The target was the OBG-type G domain of human mitochondrial ribosome-associated GTPase 2: AHAGMVGFPNAGKSSLLRAISNARPAVASYPFTTLKPHVGIVHYEGHLQIAVADIPGIIRGAHQNRGLGSAFLRHIERCRFLLFVVDLSQPEPWTQVDDLKYELEMYEKGLSARPHAIVANKIDLPEAQANLSQLRDHLGQEVIVLSALTGENLEQLLLHLKVLYD

The starting binder was a 121-residue nanobody: QLQLVESGGGLVQAGGSMRLSCAASGTKLSYLVGWHRQAPGKQRELVARILGDTTYYDDSVKGRFTISRDNTKNTVYLQMNSLKVEDTAVYYCAAERPSLGGRYARLTEYWGQGTQVTVSS

The two are predicted to dock like this:
């Protein structure tokens, strides 16, 4: 895969993957069905295709489970860049970015420094709209704000995928 | 309907500076915007590109050229410093507009007519 989506459970990674690809990855509502990456292909007109993987297994404290570490690292090593998918509707959503980077560093030094973009999902929710300005202020870097559910602003992700792929 | 108009080109001495403008009309510039150039007898090449806060520069211009945008004027700029004779080319502004349709993500390209930059020794 060219890109790996990392994010805590229920950030909406599977819904986002379905929304941007014509592949139908298996989307499951129960925890054991995400043990292997689901991969979708974003087909651009012409011959450009960008493969995006939903990378399973990151939860808070995941670095303490050494049995998952090598599988997780193998999936990440195949990606050129990462998409940090955060739930913008949760309290203090910037902490998700900090926590994701922490978990990556605890698996292997330098993983959080991989080329990446930050995707703030669920802008359709009022709580997410209320959090947006603070998220931007806290992070100090560009954030792709979208809703995988409604399709709002998905086209910006398409542009960022192309830019990161180059 | 998106239209792109370049301005700011002309003749400049080596070592000098020049700023190119790409003004957009018809729709707000929230798209990927780039400057390309084509020297005589050469293929058109990407010089610099901007999407939001993310920028890209070709190695030949890093440190000398800066791409930026002014959302209030719906305009993208290319500031060119320390110009060299090798920078002589027609410079084109291009934008890519995304859409999600059926089976494909479509990136429609829009191009300006180009502006000549000539760097004299």
């Amino acid at each position: 895969a060219h890109a790996g989506m990392v994010g805590f459970p229920n950030a909406g990674k599977s819904s986002l993957l379905r929304a941007i690809s014509n592949a139908r990855p298996a989307v499951a509502s129960y925890p054991f069905t995400t043990l292997k990456p689901h991969v979708g292909i974003v087909h651009y007109e012409g011959h450009l295709q960008i493969a995006v993987a939903d990378i399973p297994g990151i939860i808070r404290g995941a670095h303490q489970n050494r049995g998952l570490g090598s599988a997780f690292l193998r999936h990440i090593e195949r990606c050129r860049f990462l998409l940090f998918v955060v739930d913008l509707s949760q309290p203090e959503p910037w902490t998700q970015v900090d926590d994701l980077k922490y978990e990556l560093e605890m698996y292997e030094k330098g993983l959080s420094a991989r080329p990446h973009a930050i995707v703030a999902n669920k802008i359709d929710l009022p709580e997410a709209q209320a959090n947006l300005s603070q998220l931007r202020d806290h992070l100090g870097q560009e954030v792709i704000v979208l809703s995988a559910l409604t399709g709002e602003n998905l086209e910006q992700l398409l542009l960022h995928l192309k830019v990161l792929y180059d | 309907q998106l239209q792109l108009v370049e301005s700011g080109g002309g003749l400049v001495q080596a070592g000098g500076s020049m700023r190119l403008s790409c003004a957009a009309s018809g729709t707000k510039l929230s798209y990927l915007v780039g400057w390309h150039r084509q020297a005589p007898g050469k293929q058109r090449e990407l010089v610099a590109r901007i999407l939001g806060d993310t920028t890209y520069y070709d190695d030949s211009v890093k440190g000398r050229f800066t791409i930026s945008r002014d959302n209030t004027k719906n305009t993208v700029y290319l500031q060119m410093n320390s110009l060299k004779v090798e920078d002589t080319a027609v410079y084109y502004c291009a934008a890519e507009r995304p859409s999600l349709g059926g089976r494909y993500a479509r990136l429609t390209e829009y191009w300006g007519q180009g502006t000549q930059v000539t760097v004299s020794s």

The site comprised a target helix spanning E155 to V163, the target strand residues H43 and Y44, and the target loop residues E45, E142 and D166. All three complementarity-determining regions (CDRs) of the binder met the helix, and CDR3 also reached the strand. Residues are numbered sequentially along each chain, not by an antibody scheme, and belong to the binder unless assigned to the target. All structures and binding effects were computed and would need to be confirmed by experiment. Each variant was compared with the parent sequence, meaning the best design up to that point.

Predicted affinity following T54Y+A105L+R106Y turned out lower, and the parent sequence was kept. In the parent, T54 hydrogen-bonded to target E142, A105 lay against target Y44 and L158, and R106 formed a salt bridge with target E45. Tyrosine could not supply that charge, but the variant could not be placed reliably, and no single substitution could be blamed.

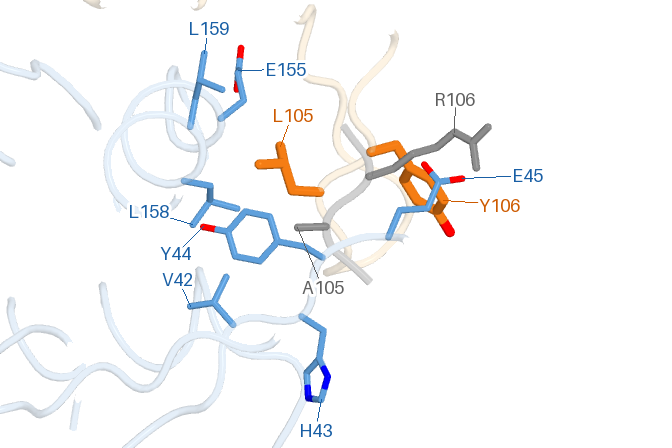
A105L and R106Y near target H43, Y44, E45 and L158, with old side chains in gray, new ones in orange and target residues in blue. Only one of the repeated predictions is pictured each time, with dashes for its possible hydrogen bonds; the discussion ignores those that don't recur across predictions.

The G52Y change seemed to hurt predicted binding and was discarded. G52, in CDR2, only grazed target E142, and the tyrosine variant had no dependable binding geometry. The loop may have lacked room for an aromatic ring.

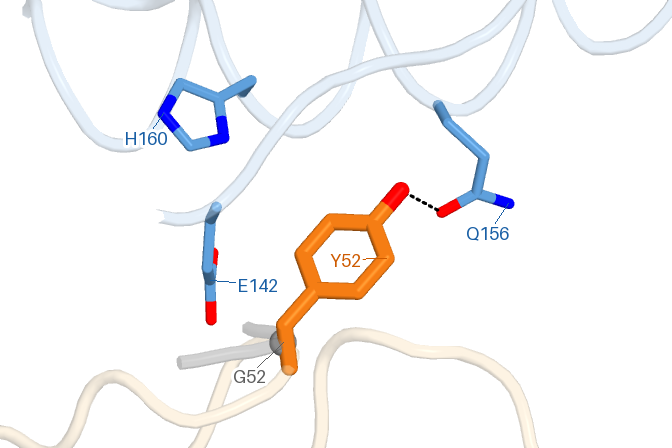
G52Y near target E142, Q156 and H160.

Following R49Y+P98K, the binder was expected to bind less tightly, so neither substitution was kept. R49 in CDR2 had formed a salt bridge with target D166, and P98 in CDR3 had rested on target E155 and L159. The new pose was uncertain; either losing the ion pair or placing a charge beside leucine could have been costly.

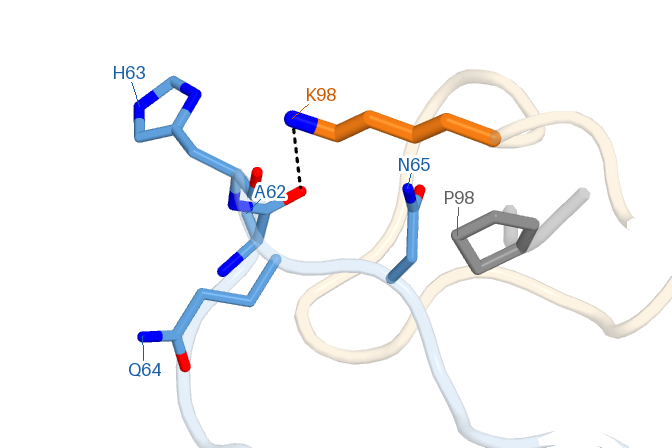
P98K, with the parent binder overlaid on the variant's pose, near target A62, H63, Q64 and N65.

The computed estimate was that S30T+S99T+Y104I slightly strengthened binding, and this variant became the parent sequence. T30 in CDR1 retained the backbone hydrogen bond to target Q156, while T99 made no persistent contact. Position 104 shifted from target H43 and Y44 to target Y44 and E45, and neighboring R103 gained contacts with target S21 and N22. A small adjustment of CDR3 may have accounted for the gain.

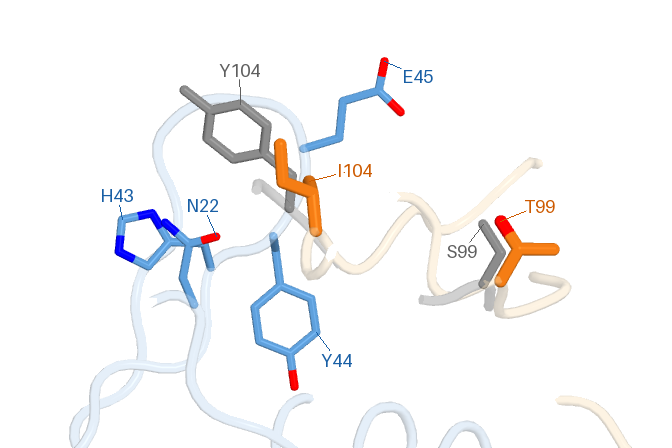
Y104I and S99T near target N22, H43, Y44 and E45.

T30S+L51I+R103G likely made a far looser binder, according to the prediction, and was rejected. L51 in CDR2 had packed against target L159, H160 and V163, and R103 had hydrogen-bonded to the backbone of target S21. Altered branching at position 51 might have disturbed the helix contact, but without a reliable pose the cause remained open.

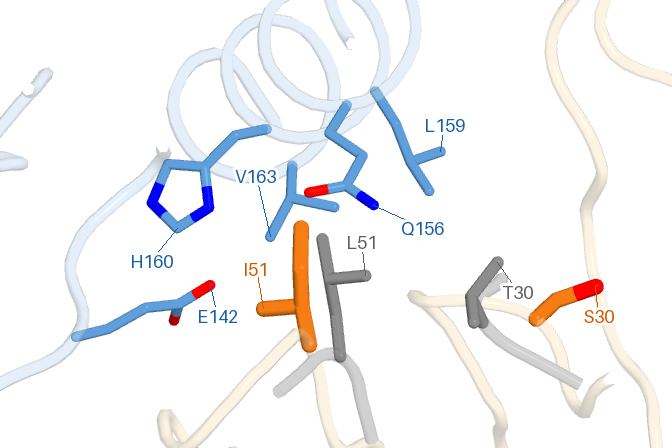
L51I and T30S near target Q156, L159, H160 and V163.

Modelled affinity following P98V turned out much higher, and the substitution was carried forward. Proline had contacted target E155 and L159, whereas valine lay against target L158 and L159, although A105 lost its contact with target L158. A branched hydrocarbon side chain probably suited the paired leucines better, and removing the proline ring may also have relaxed the CDR3 backbone.

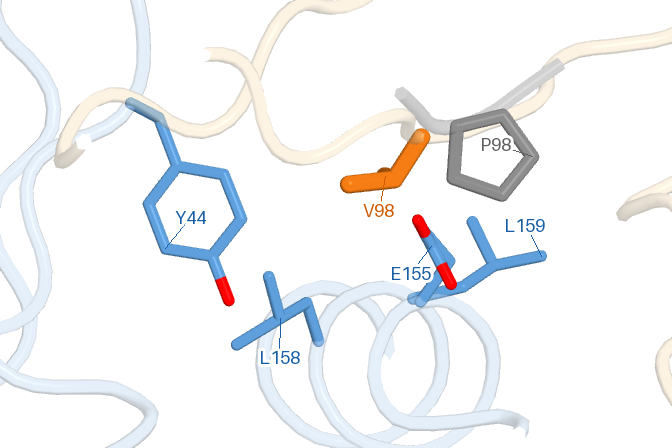
P98V near target Y44, E155, L158 and L159.

The D53G+G101D change seemed to do little to predicted binding, and the parent sequence stood. D53 in CDR2 had hydrogen-bonded to target E142 while holding a negative charge close to it. Glycine removed both the bonds and the repulsion, effects that may have offset each other. Position 101 had no lasting target contact in either form.

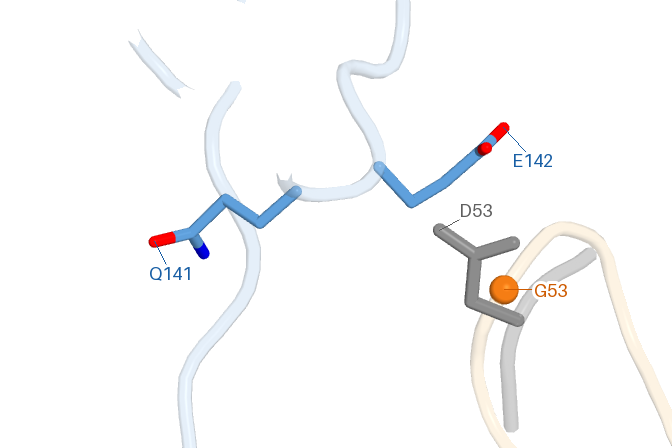
D53G near target Q141 and E142.

Following R49S, the binder was predicted to bind far less tightly, and arginine was retained. Serine was too short to replace the contact with target D166 and carried no charge, and no well-defined complex emerged. Because this substitution was made alone, it suggested that the salt bridge was an important anchor.

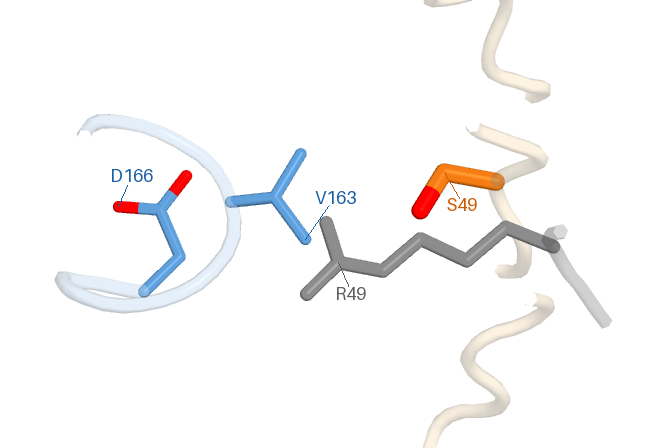
R49S near target V163 and D166.

K28I+R103G was estimated to strengthen binding, and both substitutions entered the parent sequence. Position 28 in CDR1 did not engage the target before or after, and G103 gave up the arginine's hydrogen bond and packing with target N22. Elsewhere, T30 gained packing against target Q156, and L100 gained packing and a backbone hydrogen bond with target E155. The benefit may therefore have been indirect, since the substituted residues' own contacts did not explain it.

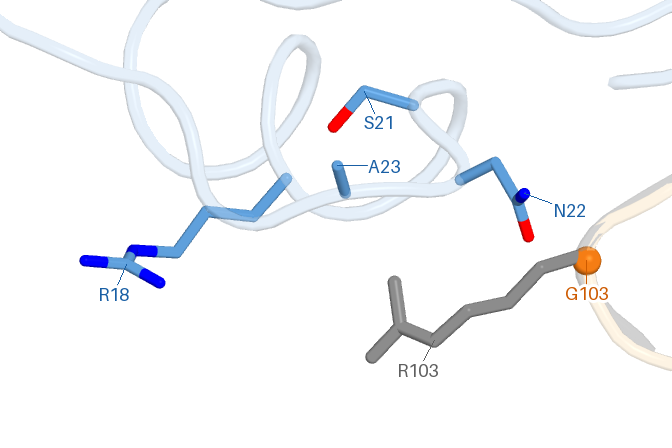
R103G near target R18, S21, N22 and A23.

L29S+D53T+E96L likely made a tighter binder in the model and was adopted. T53 hydrogen-bonded to target E142 without the like-charge pairing of aspartate. In CDR3, L96 traded a salt bridge with target K162 for packing against target L159 and K162, plausibly extending the nonpolar patch beside V98. Position 29 stayed out of the interface. Both reduced repulsion and added packing could have helped, but their shares were not separable.

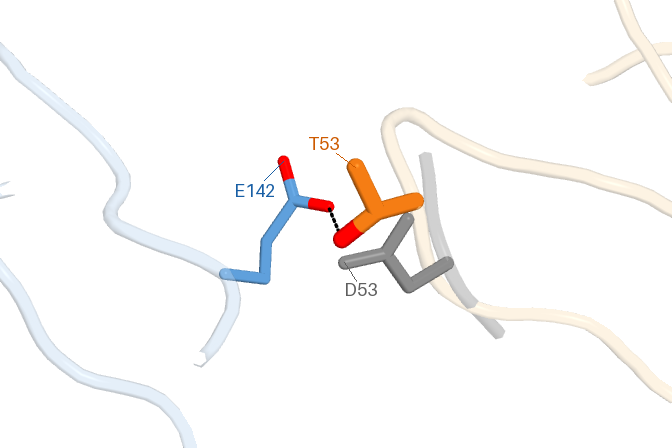
D53T beside target E142.

Computed affinity following T30S+T53D+G103E turned out essentially unchanged, leaving the parent sequence in place. S30 kept its backbone hydrogen bond to target Q156 but lost the packing, and D53 again put an acid beside target E142. New contacts between E103 and target N22 may have compensated.

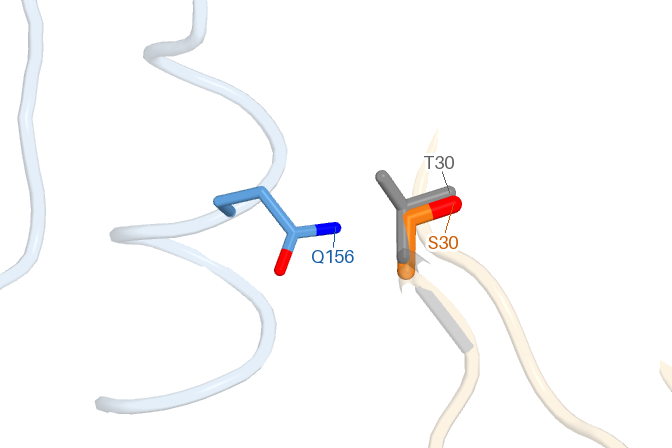
T30S beside target Q156.

The L100Y+I104E change seemed to make little difference to modelled binding and was not retained. L100 had touched target L158, whereas tyrosine also reached target I20 and E155 and hydrogen-bonded to both. E104 still lay against target Y44 and E45, but brought a negative charge near the latter. That repulsion may have cancelled any benefit from the tyrosine.

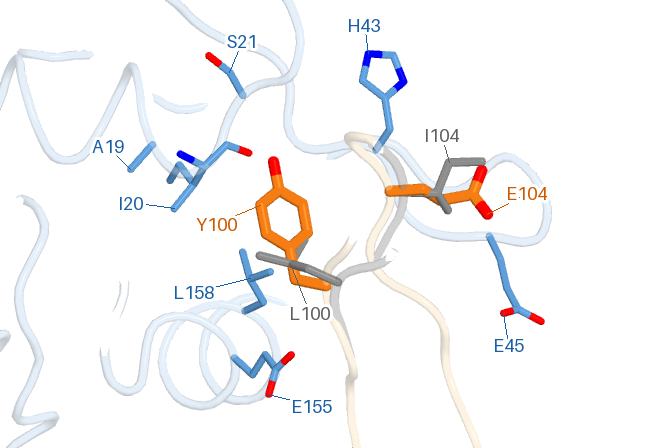
L100Y and I104E near target I20, H43, E45, E155 and L158.

Following Y31M+L32Y+L51H, the binder was expected to bind far less tightly, and the variant was dropped. Y31 had been marginal to the interface, but L32 in CDR1 and L51 in CDR2 had both covered target L159 and V163. Bulkier or more polar rings probably fitted this hydrophobic face poorly, although no trustworthy pose was available to show it.

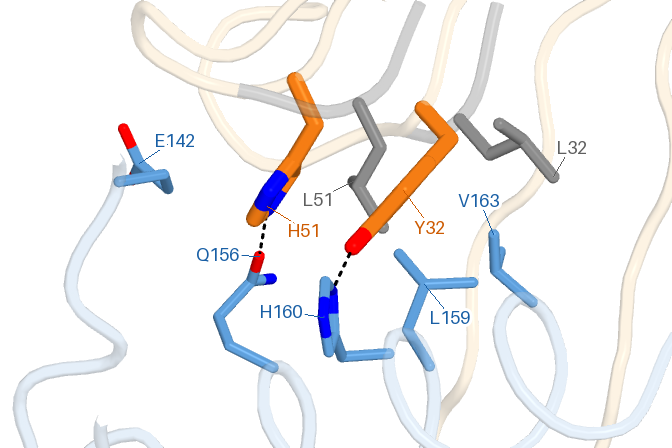
L32Y and L51H near target Q156, L159, H160 and V163.

The prediction was that L51W greatly weakened binding, so leucine stayed. Tryptophan still contacted target H160 and V163 and added a hydrogen bond to the histidine, but no longer reached target L159. In addition, L32 lost target V163, T30 lost its packing on target Q156, and the salt bridge from R49 to target D166 disappeared. The large ring appeared to displace its neighbors, at a cost the new hydrogen bond did not repay.

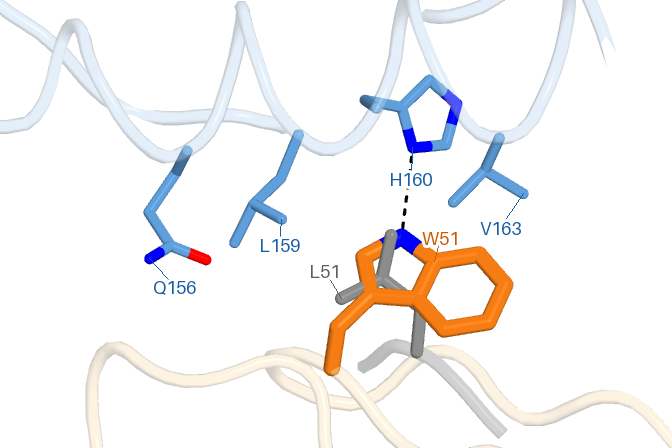
L51W near target Q156, L159, H160 and V163.

A105F+R106A likely made the modelled binder neither tighter nor looser, and was set aside. F105 preserved the backbone pairing with target H43 and E45 and extended its packing beyond target Y44 to target I20, A23, V42 and L158. R106 by then only brushed target E45, so its truncation removed little. Packing lost by T30, L32 and L51 on the target helix may have balanced the added contacts.

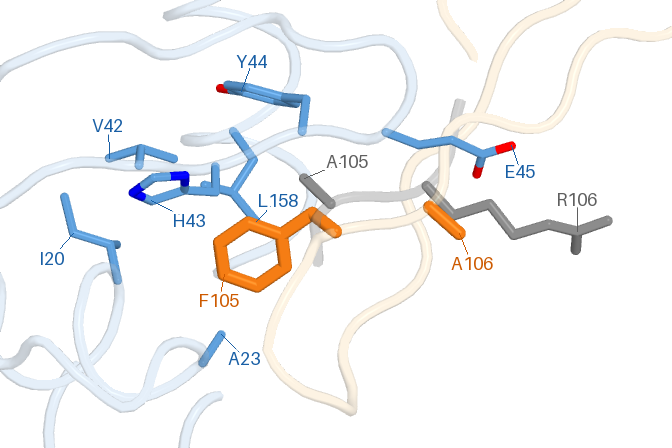
A105F and R106A near target I20, A23, V42, Y44, E45 and L158.

Predicted affinity following G52N+A105N+R106K turned out about the same, and the parent sequence was unchanged. N52 added a hydrogen bond to target E142, N105 kept the backbone pairing and added a bond to target H43, and K106 lay against target E45. Meanwhile, L51 lost target V163 and L107 lost its backbone bond to target E45. Position 52 thus appeared able to accept a modest polar side chain, though the extra polar contacts brought no net gain.

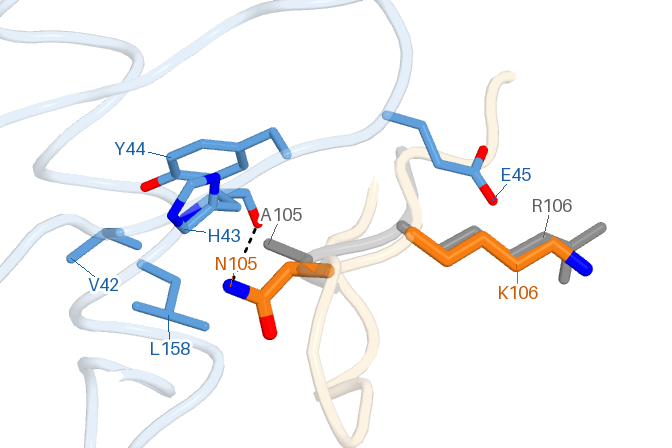
A105N and R106K near target V42, H43, Y44, E45 and L158.

The L51I+T53G+I104V change seemed to hurt computed binding slightly and was not kept. I51 reached the same helix residues as leucine, but G53 retained only the backbone hydrogen bond to target E142, and V104 lost target Y44. These trimmed contacts could account for the small decline. Isoleucine was largely tolerated at position 51 here, so its branching alone did not readily explain the earlier large loss with T30S+L51I+R103G.

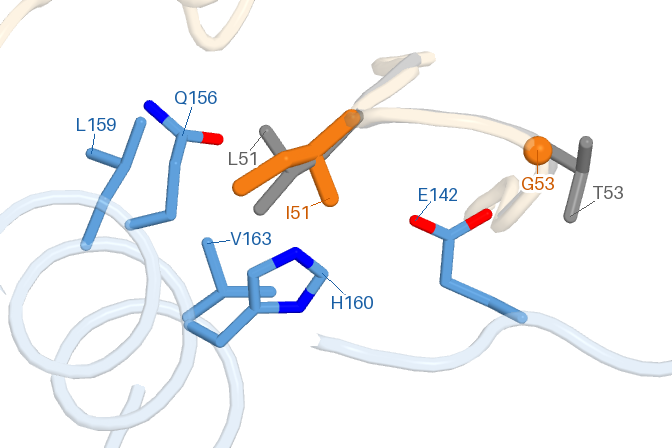
L51I and T53G near target E142, L159, H160 and V163.

The best design overall carried K28I+L29S+S30T+D53T+E96L+P98V+S99T+R103G+Y104I. It had a confidently modelled interface and was predicted to bind far better than the starting nanobody. Its sequence was: QLQLVESGGGLVQAGGSMRLSCAASGTISTYLVGWHRQAPGKQRELVARILGTTTYYDDSVKGRFTISRDNTKNTVYLQMNSLKVEDTAVYYCAALRVTLGGGIARLTEYWGQGTQVTVSS

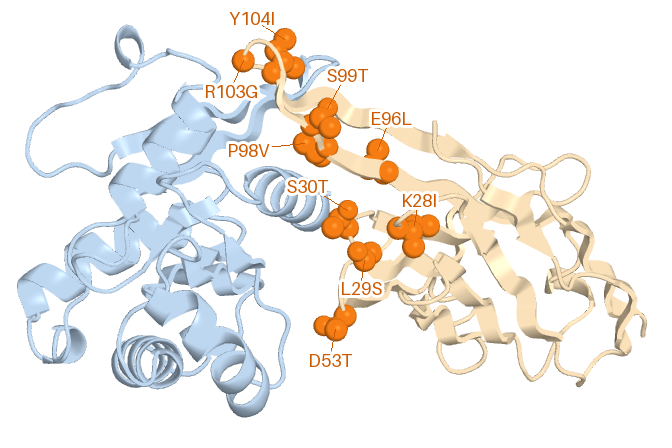
The whole final complex, with the target in pale blue, the binder in pale orange and side chains that differ from the start as orange spheres.

Taken together, the predictions favored medium-sized aliphatic side chains against the target helix. L32, L51, L96, V98 and L100 covered the surface formed by target L158, L159, H160, K162 and V163, and valine at position 98 gave the one gain traceable to a single substitution. Around this core, the favored design paired R49 with target D166, offered neutral T53 as a hydrogen-bond partner for target E142, and bonded the T30 backbone to target Q156. At the strand, the backbone of position 105 paired with target H43 and E45 whether it carried alanine, phenylalanine or asparagine, with nonpolar I104 and L107 packed alongside.

The predictions disfavored replacing R49, putting tryptophan at position 51 or tyrosine at position 52, and introducing rings at positions 32 and 51 together. Variants that placed an acid beside target E45 or E142 offered no advantage. Additional contacts at the edge of the site brought no predicted benefit when packing on the helix was lost with them.